# Fitting a nanobody to the helix end of YffB

How does a binder hold a surface that is partly oily and partly polar? This site on the bacterial protein YffB combines leucine-rich strand and helix surfaces with a polar chain end. Covering hydrophobic side chains is generally favorable, but any polar group stripped of water needs a new hydrogen-bond partner.

Target sequence: MKLYGIPNCNTVKKARTWLDENSVAYEFHDFKKLGIDEATIKQWLTQQPWDKLVNRAGMTWRNLSDAEIATVTDNLSAMQLMMTKTSVIKRPLLVKDDSLLALGFDEATYQQLFNH

Starting nanobody: EVQLVESGGGLVQPGGSLRLSCAASGFTFFNYIMSWVRQAPGKGLEWIGNINLLGRTHYNPSLKSLVTISRDNSKNTLYLQMNSLRAEDTATYYCARNALLNLGRMEIWGQGTTVTVSS

The two are predicted to dock like this:
């Protein structure tokens, strides 16, 4: 199981704390250190359209120029943005065996998935 | 093709027990929350319970003493054990796959298996 995100993000910290406290094993993927590859984003896009994966409420998106926003019109153009500006990707992403289990952190969602 | 196929329904006497099975195919079974739902004749759908990725179960409080949900991930099979059955438990029983990213939504359903509790 992989958790993708940025370690200094409060929501990512909450998810990691929850997983640790509940003894759910995971590998953390730091977007800032490792980036993200095309194959991984393509796999996510087979499950969710780009508008579900891109955080359009965050500062990275809101700091894009109108011209830059206008180029993001489909999964391909959104994938290019996500690879070049990984902080636009909704975080954390919880992935198991290539399946997107959760986008963002919601404790009730994590409890439904894993609570023993 | 994603499929859920229930079996094990039939006629049972009051006070009896029955175990239903749901065979899953066409998807990675162990990555999904799975649910059981029933529908009595002329009534609406009644959620029975679910089982999560780690085998933890949650039940409708009104049915909790009657039922046990389990899964065998090596056989891609979901189970419903029912005990102390009464005539009011006569229904069609469905298994369902809960959606990833919207866990309250039961997105894929089986055709159902009918349980009749009668003397």
């Amino acid at each position: 199981m992989k958790l993708y995100g940025i370690p200094n993000c409060n929501t990512v910290k909450k998810a990691r704390t929850w997983l640790d406290e509940n003894s759910v094993a995971y590998e953390f993927h730091d977007f800032k250190k490792l980036g993200i590859d095309e194959a991984t984003i393509k796999q996510w896009l087979t499950q969710q359209p780009w508008d579900k994966l891109v955080n359009r409420a965050g500062m990275t998106w809101r700091n894009l120029s109108d011209a830059e926003i206008a180029t993001v019109t489909d999964n391909l153009s959104a994938m290019q943005l996500m690879m070049t500006k990984t902080s636009v990707i909704k975080r954390p992403l919880l992935v198991k065996d290539d399946s997107l289990l959760a986008l963002g952190f919601d404790e009730a969602t994590y409890q439904q998935l894993f609570n023993h | 093709e994603v499929q859920l196929v229930e079996s094990g329904g039939g006629l049972v006497q009051p006070g009896g027990s029955l175990r239903l099975s749901c065979a899953a195919s066409g998807f990675t079974f162990f990555n999904y929350i799975m649910s059981w739902v029933r529908q009595a004749p002329g009534k609406g759908l009644e959620w029975i319970g679910n089982i999560n990725l780690l085998g933890r179960t949650h039940y409708n409080p009104s049915l909790k003493s009657l039922v046990t949900i389990s899964r065998d991930n090596s056989k891609n099979t979901l189970y419903l054990q029912m005990n102390s059955l009464r005539a009011e438990d006569t229904a069609t029983y469905y298994c369902a796959r809960n959606a990833l990213l919207n866990l309250g939504r039961m997105e894929i359903w089986g055709q159902g298996t009918t349980v009749t509790v009668s003397s």

All structures and effects here are computed rather than measured, with each effect drawn from a comparison of predicted interfaces. Residues are numbered sequentially along each chain, not by an antibody scheme.

The starting nanobody uses all three binding loops. In CDR1, Asn31 hydrogen-bonds to target Lys96 and Ser99. CDR2 follows the target from Gln112 to His116, and CDR3 lays leucines against strand and helix. Each mutant adds one substitution to the current lead, the best nanobody so far, and is compared with it.

## 1. Leucine 54 to asparagine

Problem: What happens when leucine 54 in CDR2 becomes a polar asparagine?

Solution: The mutant is predicted to bind far more weakly. Leu54 rests against target Phe114, whereas with asparagine no reliable binding arrangement emerges. An amide is probably a poor replacement for hydrocarbon beside that ring.

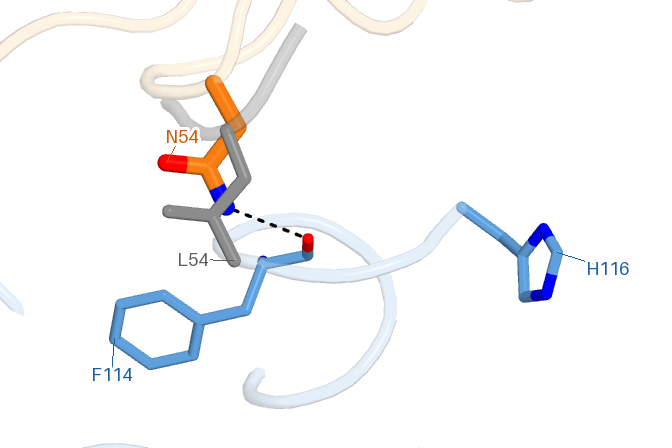
Leucine 54 to asparagine, with the old side chain in gray, the new one in orange, and target Phe114 and His116 in blue. In every panel, a dashed line is a polar contact in that particular model; the text goes by what most predictions agree on, which may be fewer bonds.

## 2. Leucine 54 to phenylalanine

Problem: How does an aromatic phenylalanine fare at the same position?

Solution: The predicted effect is strongly negative. The nanobody, previously touching target Phe114 through Leu54, can no longer be placed with confidence. Hydrophobic character alone seems insufficient, and size or shape may matter too.

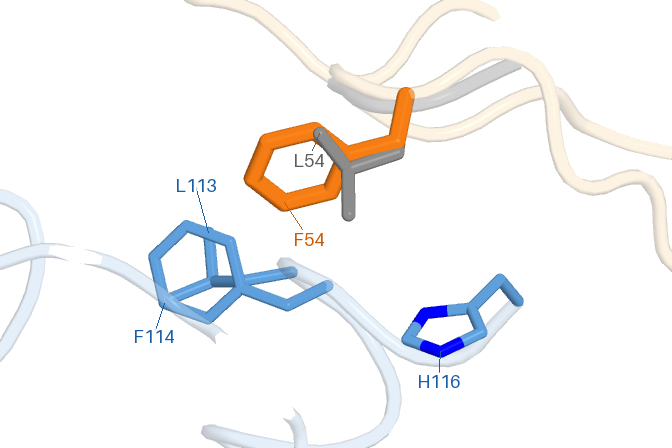
Leucine 54 to phenylalanine, overlaid on the earlier pose beside target Leu113, Phe114 and His116.

## 3. Leucine 103 to methionine

Problem: In CDR3, what follows from changing leucine 103 to methionine?

Solution: This mutant comes out far behind in the prediction. The binder's leucine lies against Thr109, Gln112 and Leu113 of the target helix, while methionine leaves the docking uncertain. A flexible, unbranched chain may fill that space less well.

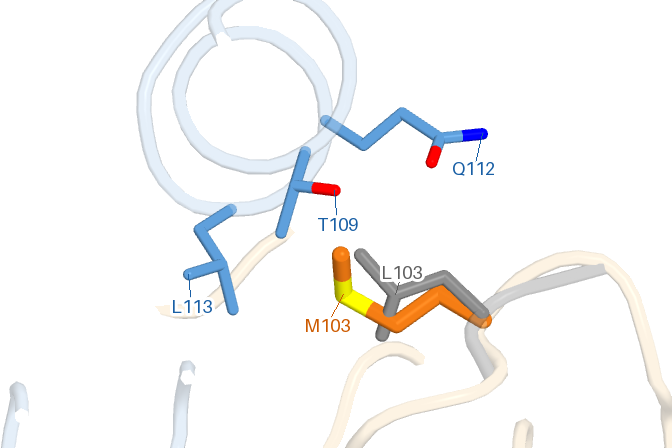
Leucine 103 to methionine, with target Thr109, Gln112 and Leu113.

## 4. Arginine 56 to asparagine

Problem: What does CDR2 gain or lose when arginine 56 becomes a short, neutral asparagine?

Solution: The mutant is predicted to bind more tightly and becomes the current lead. Both side chains lie against target Asn115 and His116, but arginine hydrogen-bonds to the backbone of His116 and asparagine to that of Phe114.

Further hydrogen bonds appear, from binder Asn52 to the target's Phe114 backbone, from binder His58 to its His116 backbone, and from the backbone of binder Phe30 to target Lys96. The shorter residue plausibly lets the loop settle more snugly along the target's tail.

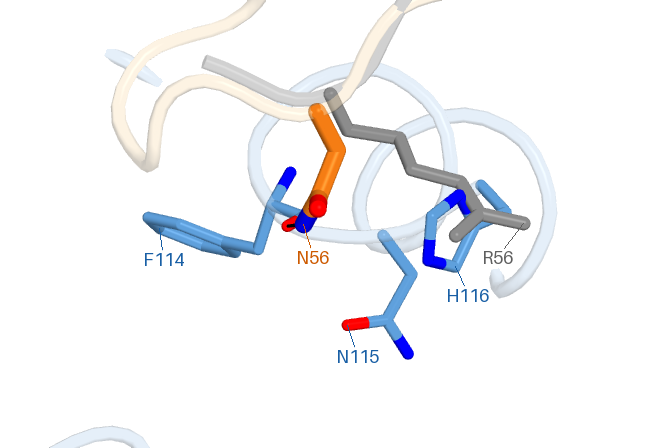
Arginine 56 to asparagine, with target Phe114, Asn115 and His116.

## 5. Glycine 104 to aspartate

Problem: Does changing glycine 104 to aspartate in CDR3 make a difference?

Solution: Predicted binding is about the same, so glycine stays. Glycine has no lasting contact with the target, while aspartate hydrogen-bonds to target Gln112. The new bond may only repay the cost of drawing a charged group out of water.

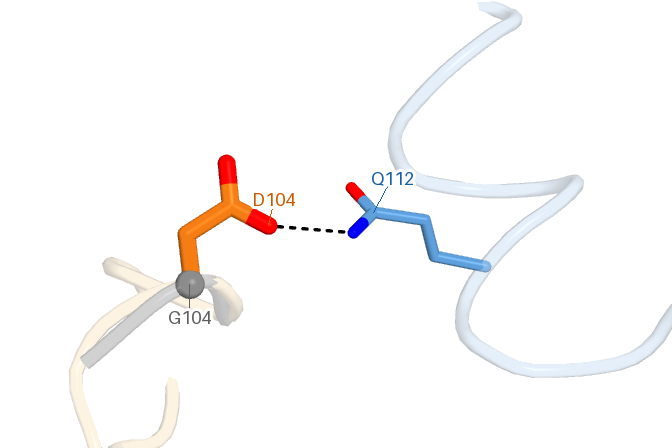
Glycine 104 to aspartate, with target Gln112.

## 6. Glutamate 107 to aspartate

Problem: What comes of shortening glutamate 107 to aspartate in CDR3, keeping its charge?

Solution: The substitution is expected to help, and it joins Asn56 in the current lead. Neither residue touches the target consistently, so the contacts do not explain the gain. An influence on loop shape is one possibility.

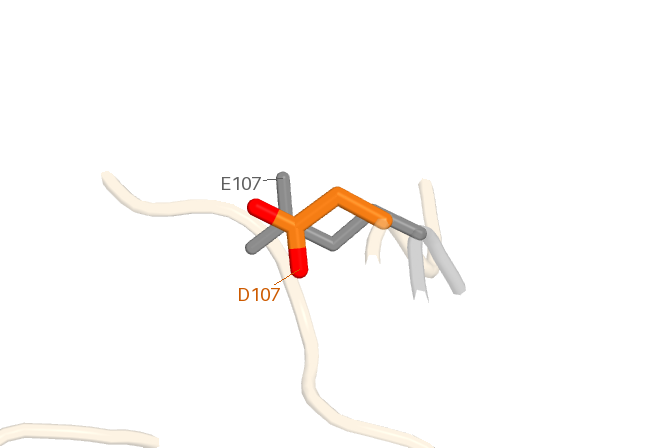
Glutamate 107 to aspartate, with no target residue near enough to draw.

## 7. Asparagine 52 to leucine

Problem: Leucine is close to asparagine in size, but nonpolar. How does it serve at position 52 in CDR2?

Solution: Much weaker binding is predicted. Asn52 hydrogen-bonds to the target backbone at Gln112, Phe114 and Asn115 while nestling against Leu113 and Phe114. Leucine's side chain cannot form such bonds, which likely explains why the mutant finds no dependable placement.

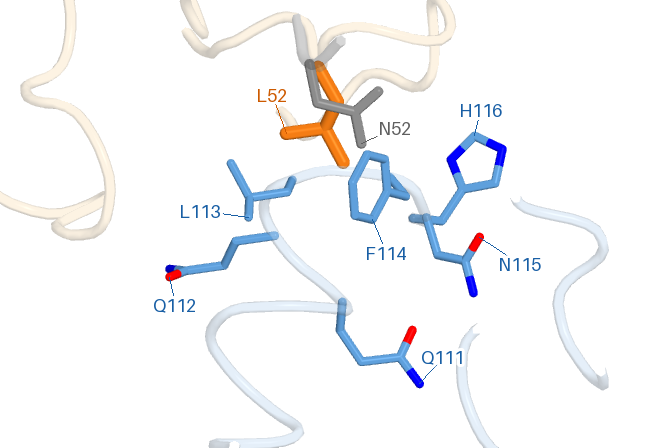
Asparagine 52 to leucine, superimposed on the earlier pose along target Gln111 through His116.

## 8. Leucine 54 to phenylalanine

Problem: With Asn56 and Asp107 now in the binder, what does leucine 54 to phenylalanine do?

Solution: It again falls far behind in the prediction. This time the ring is modelled against target Phe114, as leucine is. Binder Asn52 gains a hydrogen bond to the backbone of target Leu113, but binder Leu53 loses its packing against that residue. The bulkier ring may keep its own contact at a neighbor's expense.

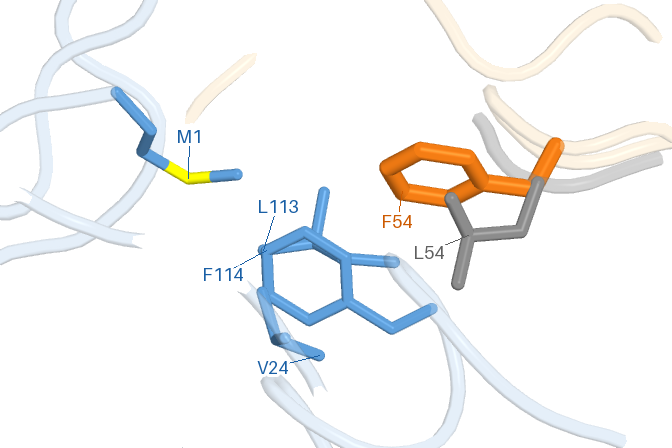
Leucine 54 to phenylalanine, with target Met1, Val24, Leu113 and Phe114.

## 9. Asparagine 52 to isoleucine

Problem: What about isoleucine, which branches nearer the backbone than leucine, in place of asparagine 52?

Solution: It is expected to hurt badly. The asparagine's bonds to the target backbone have no possible counterpart in this side chain, and the modelled complex is uncertain. Moving the branch apparently does nothing to replace the amide.

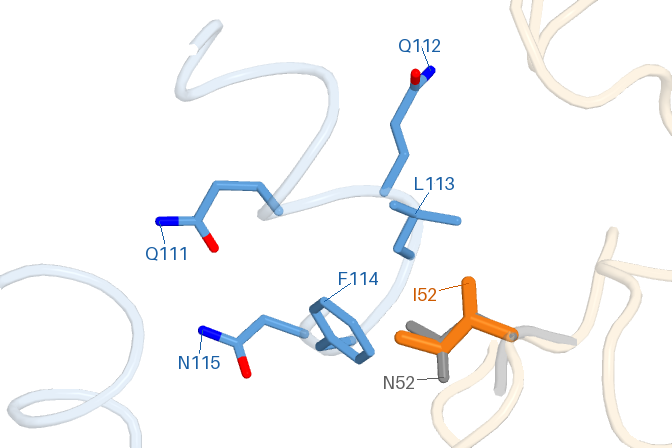
Asparagine 52 to isoleucine, overlaid on the earlier pose beside target Gln111 through Asn115.

## 10. Asparagine 52 to methionine

Problem: How does the binder respond when asparagine 52 becomes a flexible methionine?

Solution: The predicted effect is large and negative, with no convincing fit to the target. Methionine can adopt many shapes, but it donates no side-chain hydrogen bond, which the target backbone around Gln112 and Phe114 seems to need.

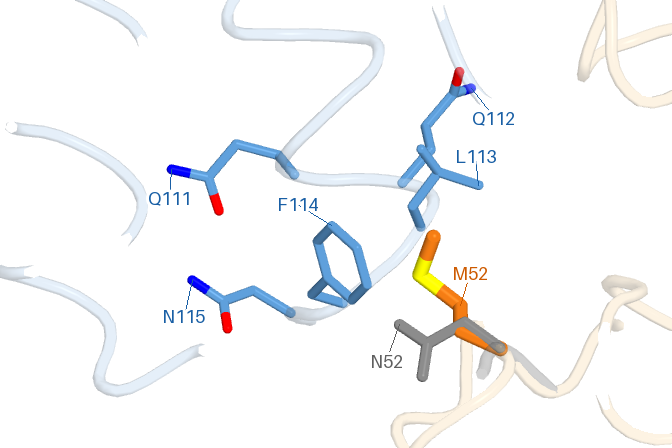
Asparagine 52 to methionine, set on the earlier pose with target Gln111 through Asn115.

## 11. Asparagine 56 to methionine

Problem: And if methionine replaces asparagine 56 instead?

Solution: This mutant is predicted to bind far more weakly. In the current lead, Asn56 hydrogen-bonds to the target's Phe114 backbone and to His116, and leans on Asn115 and His116. With methionine, the binding geometry is unresolved. Since arginine and asparagine both bond to backbone here, losing that ability is a likely cause.

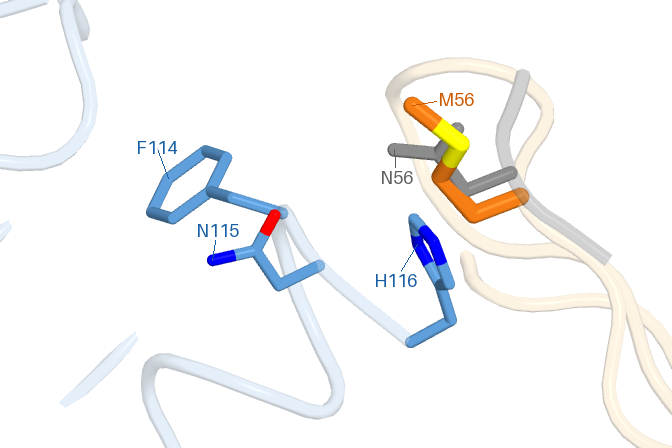
Asparagine 56 to methionine, with target Phe114, Asn115 and His116.

## 12. Asparagine 52 to valine

Problem: What is the effect of a compact valine in place of asparagine 52?

Solution: Valine comes out far behind in the prediction. It cannot reproduce the side-chain bonds to target Gln112, Phe114 and Asn115, and no trustworthy complex results. Because valine is small, excess bulk alone is unlikely to explain this position's sensitivity.

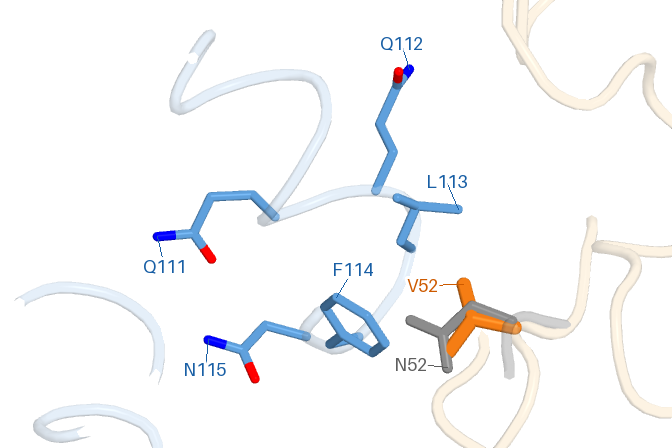
Asparagine 52 to valine, superimposed on the earlier pose near target Gln111 through Asn115.

## 13. Leucine 101 to valine

Problem: In CDR3, does it matter if leucine 101 is trimmed to valine?

Solution: The mutant is predicted to bind more weakly. The binder's leucine spans target Gln48, Leu100, Leu101, Ala102 and Leu103. Valine keeps only the packing against target Leu103, though its backbone now hydrogen-bonds to that of target Leu101. The added bond apparently cannot make up for the lost reach.

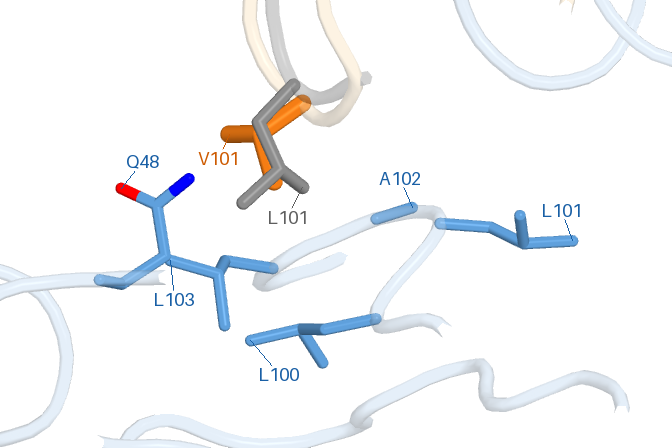
Binder leucine 101 to valine, with target Gln48, Leu100, Leu101, Ala102 and Leu103.

## 14. Leucine 54 to aspartate

Problem: What does a negative charge do when leucine 54 becomes aspartate?

Solution: The substitution is expected to hurt greatly. Aspartate still lies against target Phe114, but a carboxylate there probably gives up water without gaining a polar partner. A contact can persist even when its chemistry is unsuitable.

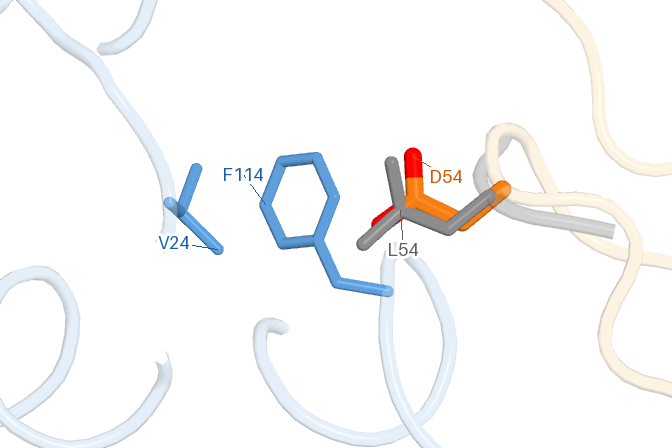
Leucine 54 to aspartate, with target Val24 and Phe114.

## 15. Phenylalanine 30 to serine

Problem: Turning to CDR1, how does a small, polar serine compare with phenylalanine 30?

Solution: Serine comes out ahead in the prediction and is carried into the current lead. Phenylalanine only grazes target Lys96 and Asp97, whereas serine hydrogen-bonds to Lys96. A hydroxyl seems better suited than a large oily ring to this charged patch.

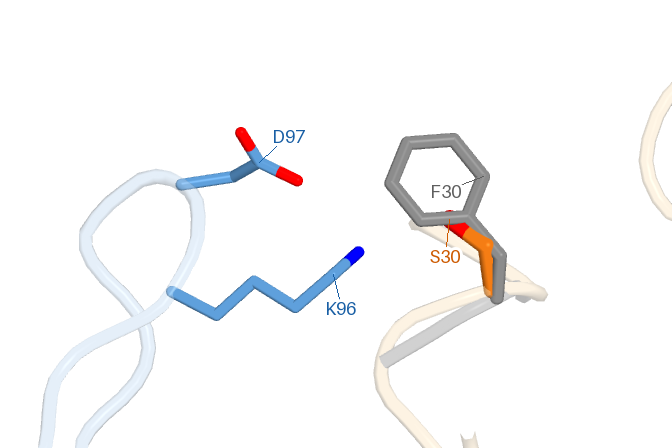
Phenylalanine 30 to serine, with target Lys96 and Asp97.

## 16. Asparagine 52 to tyrosine

Problem: Tyrosine offers both a ring and a hydroxyl. What happens when it replaces asparagine 52?

Solution: The predicted effect is strongly negative, and the nanobody's position becomes uncertain. Tyrosine can hydrogen-bond, but its hydroxyl probably sits too far out to meet the target backbone at Gln112, Phe114 and Asn115 as the short amide does.

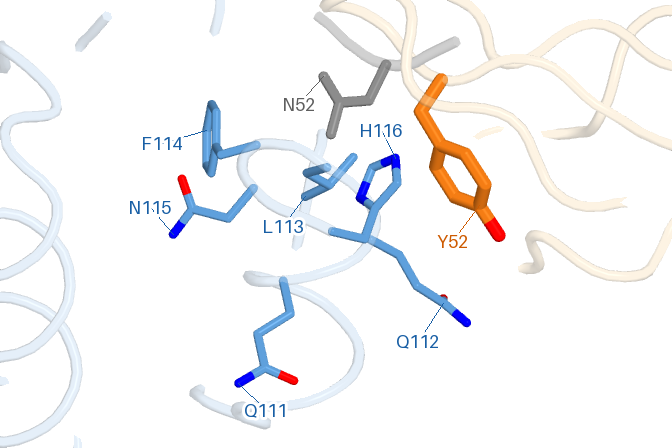
Asparagine 52 to tyrosine, overlaid on the earlier pose along target Gln111 through His116.

## 17. Threonine 28 to tyrosine

Problem: What follows from enlarging threonine 28 to tyrosine in CDR1?

Solution: The prediction is essentially unchanged, and threonine is kept. Either residue merely brushes target Asp97, suggesting that this position lies too far toward the rim for the extra bulk to count.

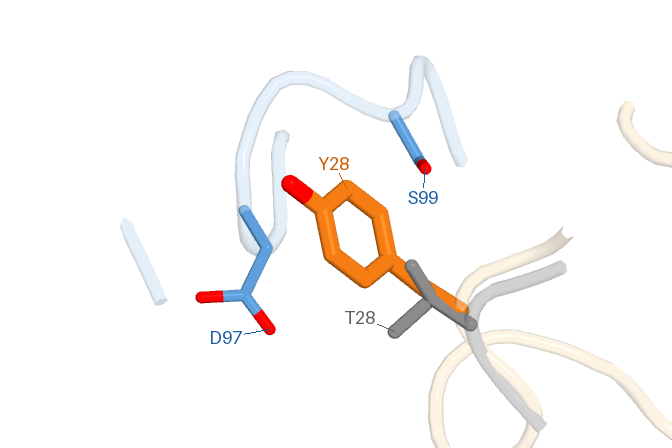
Threonine 28 to tyrosine, with target Asp97 and Ser99.

## 18. Leucine 103 to isoleucine

Problem: How does the binder fare when its leucine 103 becomes the isomer isoleucine?

Solution: The two come out about level in the prediction, so leucine remains. Both sit against target Gln112 and Leu113. Taken with the methionine mutant, made on an earlier lead, this suggests that the helix accepts a branched hydrocarbon of either shape.

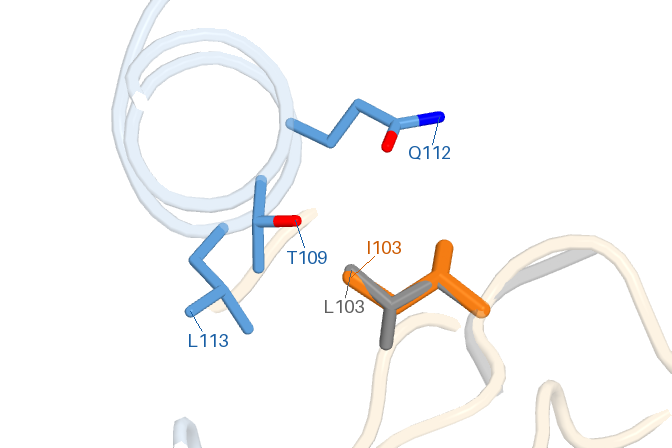
Leucine 103 to isoleucine, with target Thr109, Gln112 and Leu113.

## 19. Asparagine 52 to isoleucine

Problem: With Ser30 in the current lead, what does asparagine 52 to isoleucine do?

Solution: Binding is again predicted to be far weaker. Isoleucine now rests on target Phe114 and Asn115, but asparagine's bonds to the backbone are gone. Binder Ile33 loses contact with target Gln112 and Leu113, and binder Leu53 loses its backbone bond to Leu113. Although binder Leu100 gains packing against target Leu101, the losses suggest that Asn52 also holds nearby residues in place.

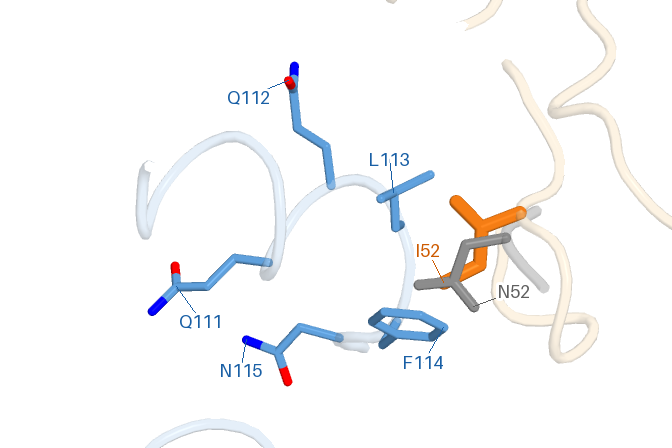
Asparagine 52 to isoleucine, with target Gln111 through Asn115.

## What YffB asks of a binder

The best design of the series is mutant 15, which combines arginine 56 to asparagine, glutamate 107 to aspartate and phenylalanine 30 to serine. It is predicted to bind far more tightly than the start, and its interface is modelled with confidence.

Final nanobody: EVQLVESGGGLVQPGGSLRLSCAASGFTFSNYIMSWVRQAPGKGLEWIGNINLLGNTHYNPSLKSLVTISRDNSKNTLYLQMNSLRAEDTATYYCARNALLNLGRMDIWGQGTTVTVSS

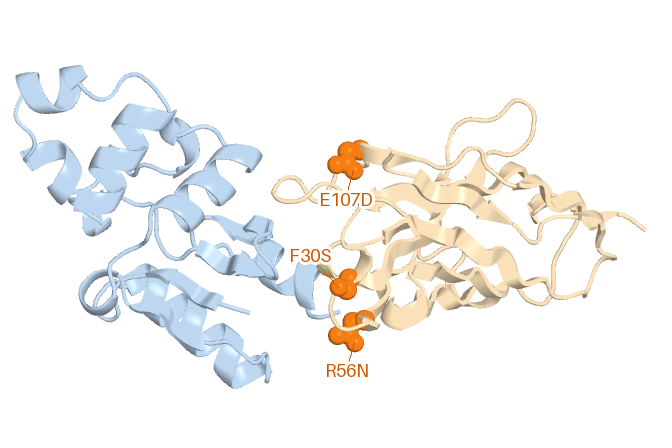
The whole final complex, with the target in pale blue, the binder in pale orange and the side chains that differ from the start as orange spheres.

Above all, the predictions favor short polar side chains that meet the target backbone where its helix ends. Binder Asn52 and Asn56, joined by His58, bond along the stretch from target Gln112 to His116. Small polar residues also suit CDR1, where Ser30 and Asn31 engage target Lys96 and Asn31 reaches Ser99.

Around these bonds, the predictions favor branched hydrocarbons. Binder Leu53 and Leu54 cover target Phe114, binder Leu101 spreads across the strand, and binder Ile33 and Leu103 meet target Gln112 and Leu113, with isoleucine serving about equally at 103. Aspartate is preferred at binder position 107, for reasons the contacts leave open.

In the binder, the predictions argue against nonpolar or aromatic residues at 52, methionine at 56 or 103, polar or aromatic residues at 54, and shortening to valine at 101. An added hydrogen bond does not by itself promise tighter predicted binding. The favored side chains match both the reach and the chemistry of the surface they face.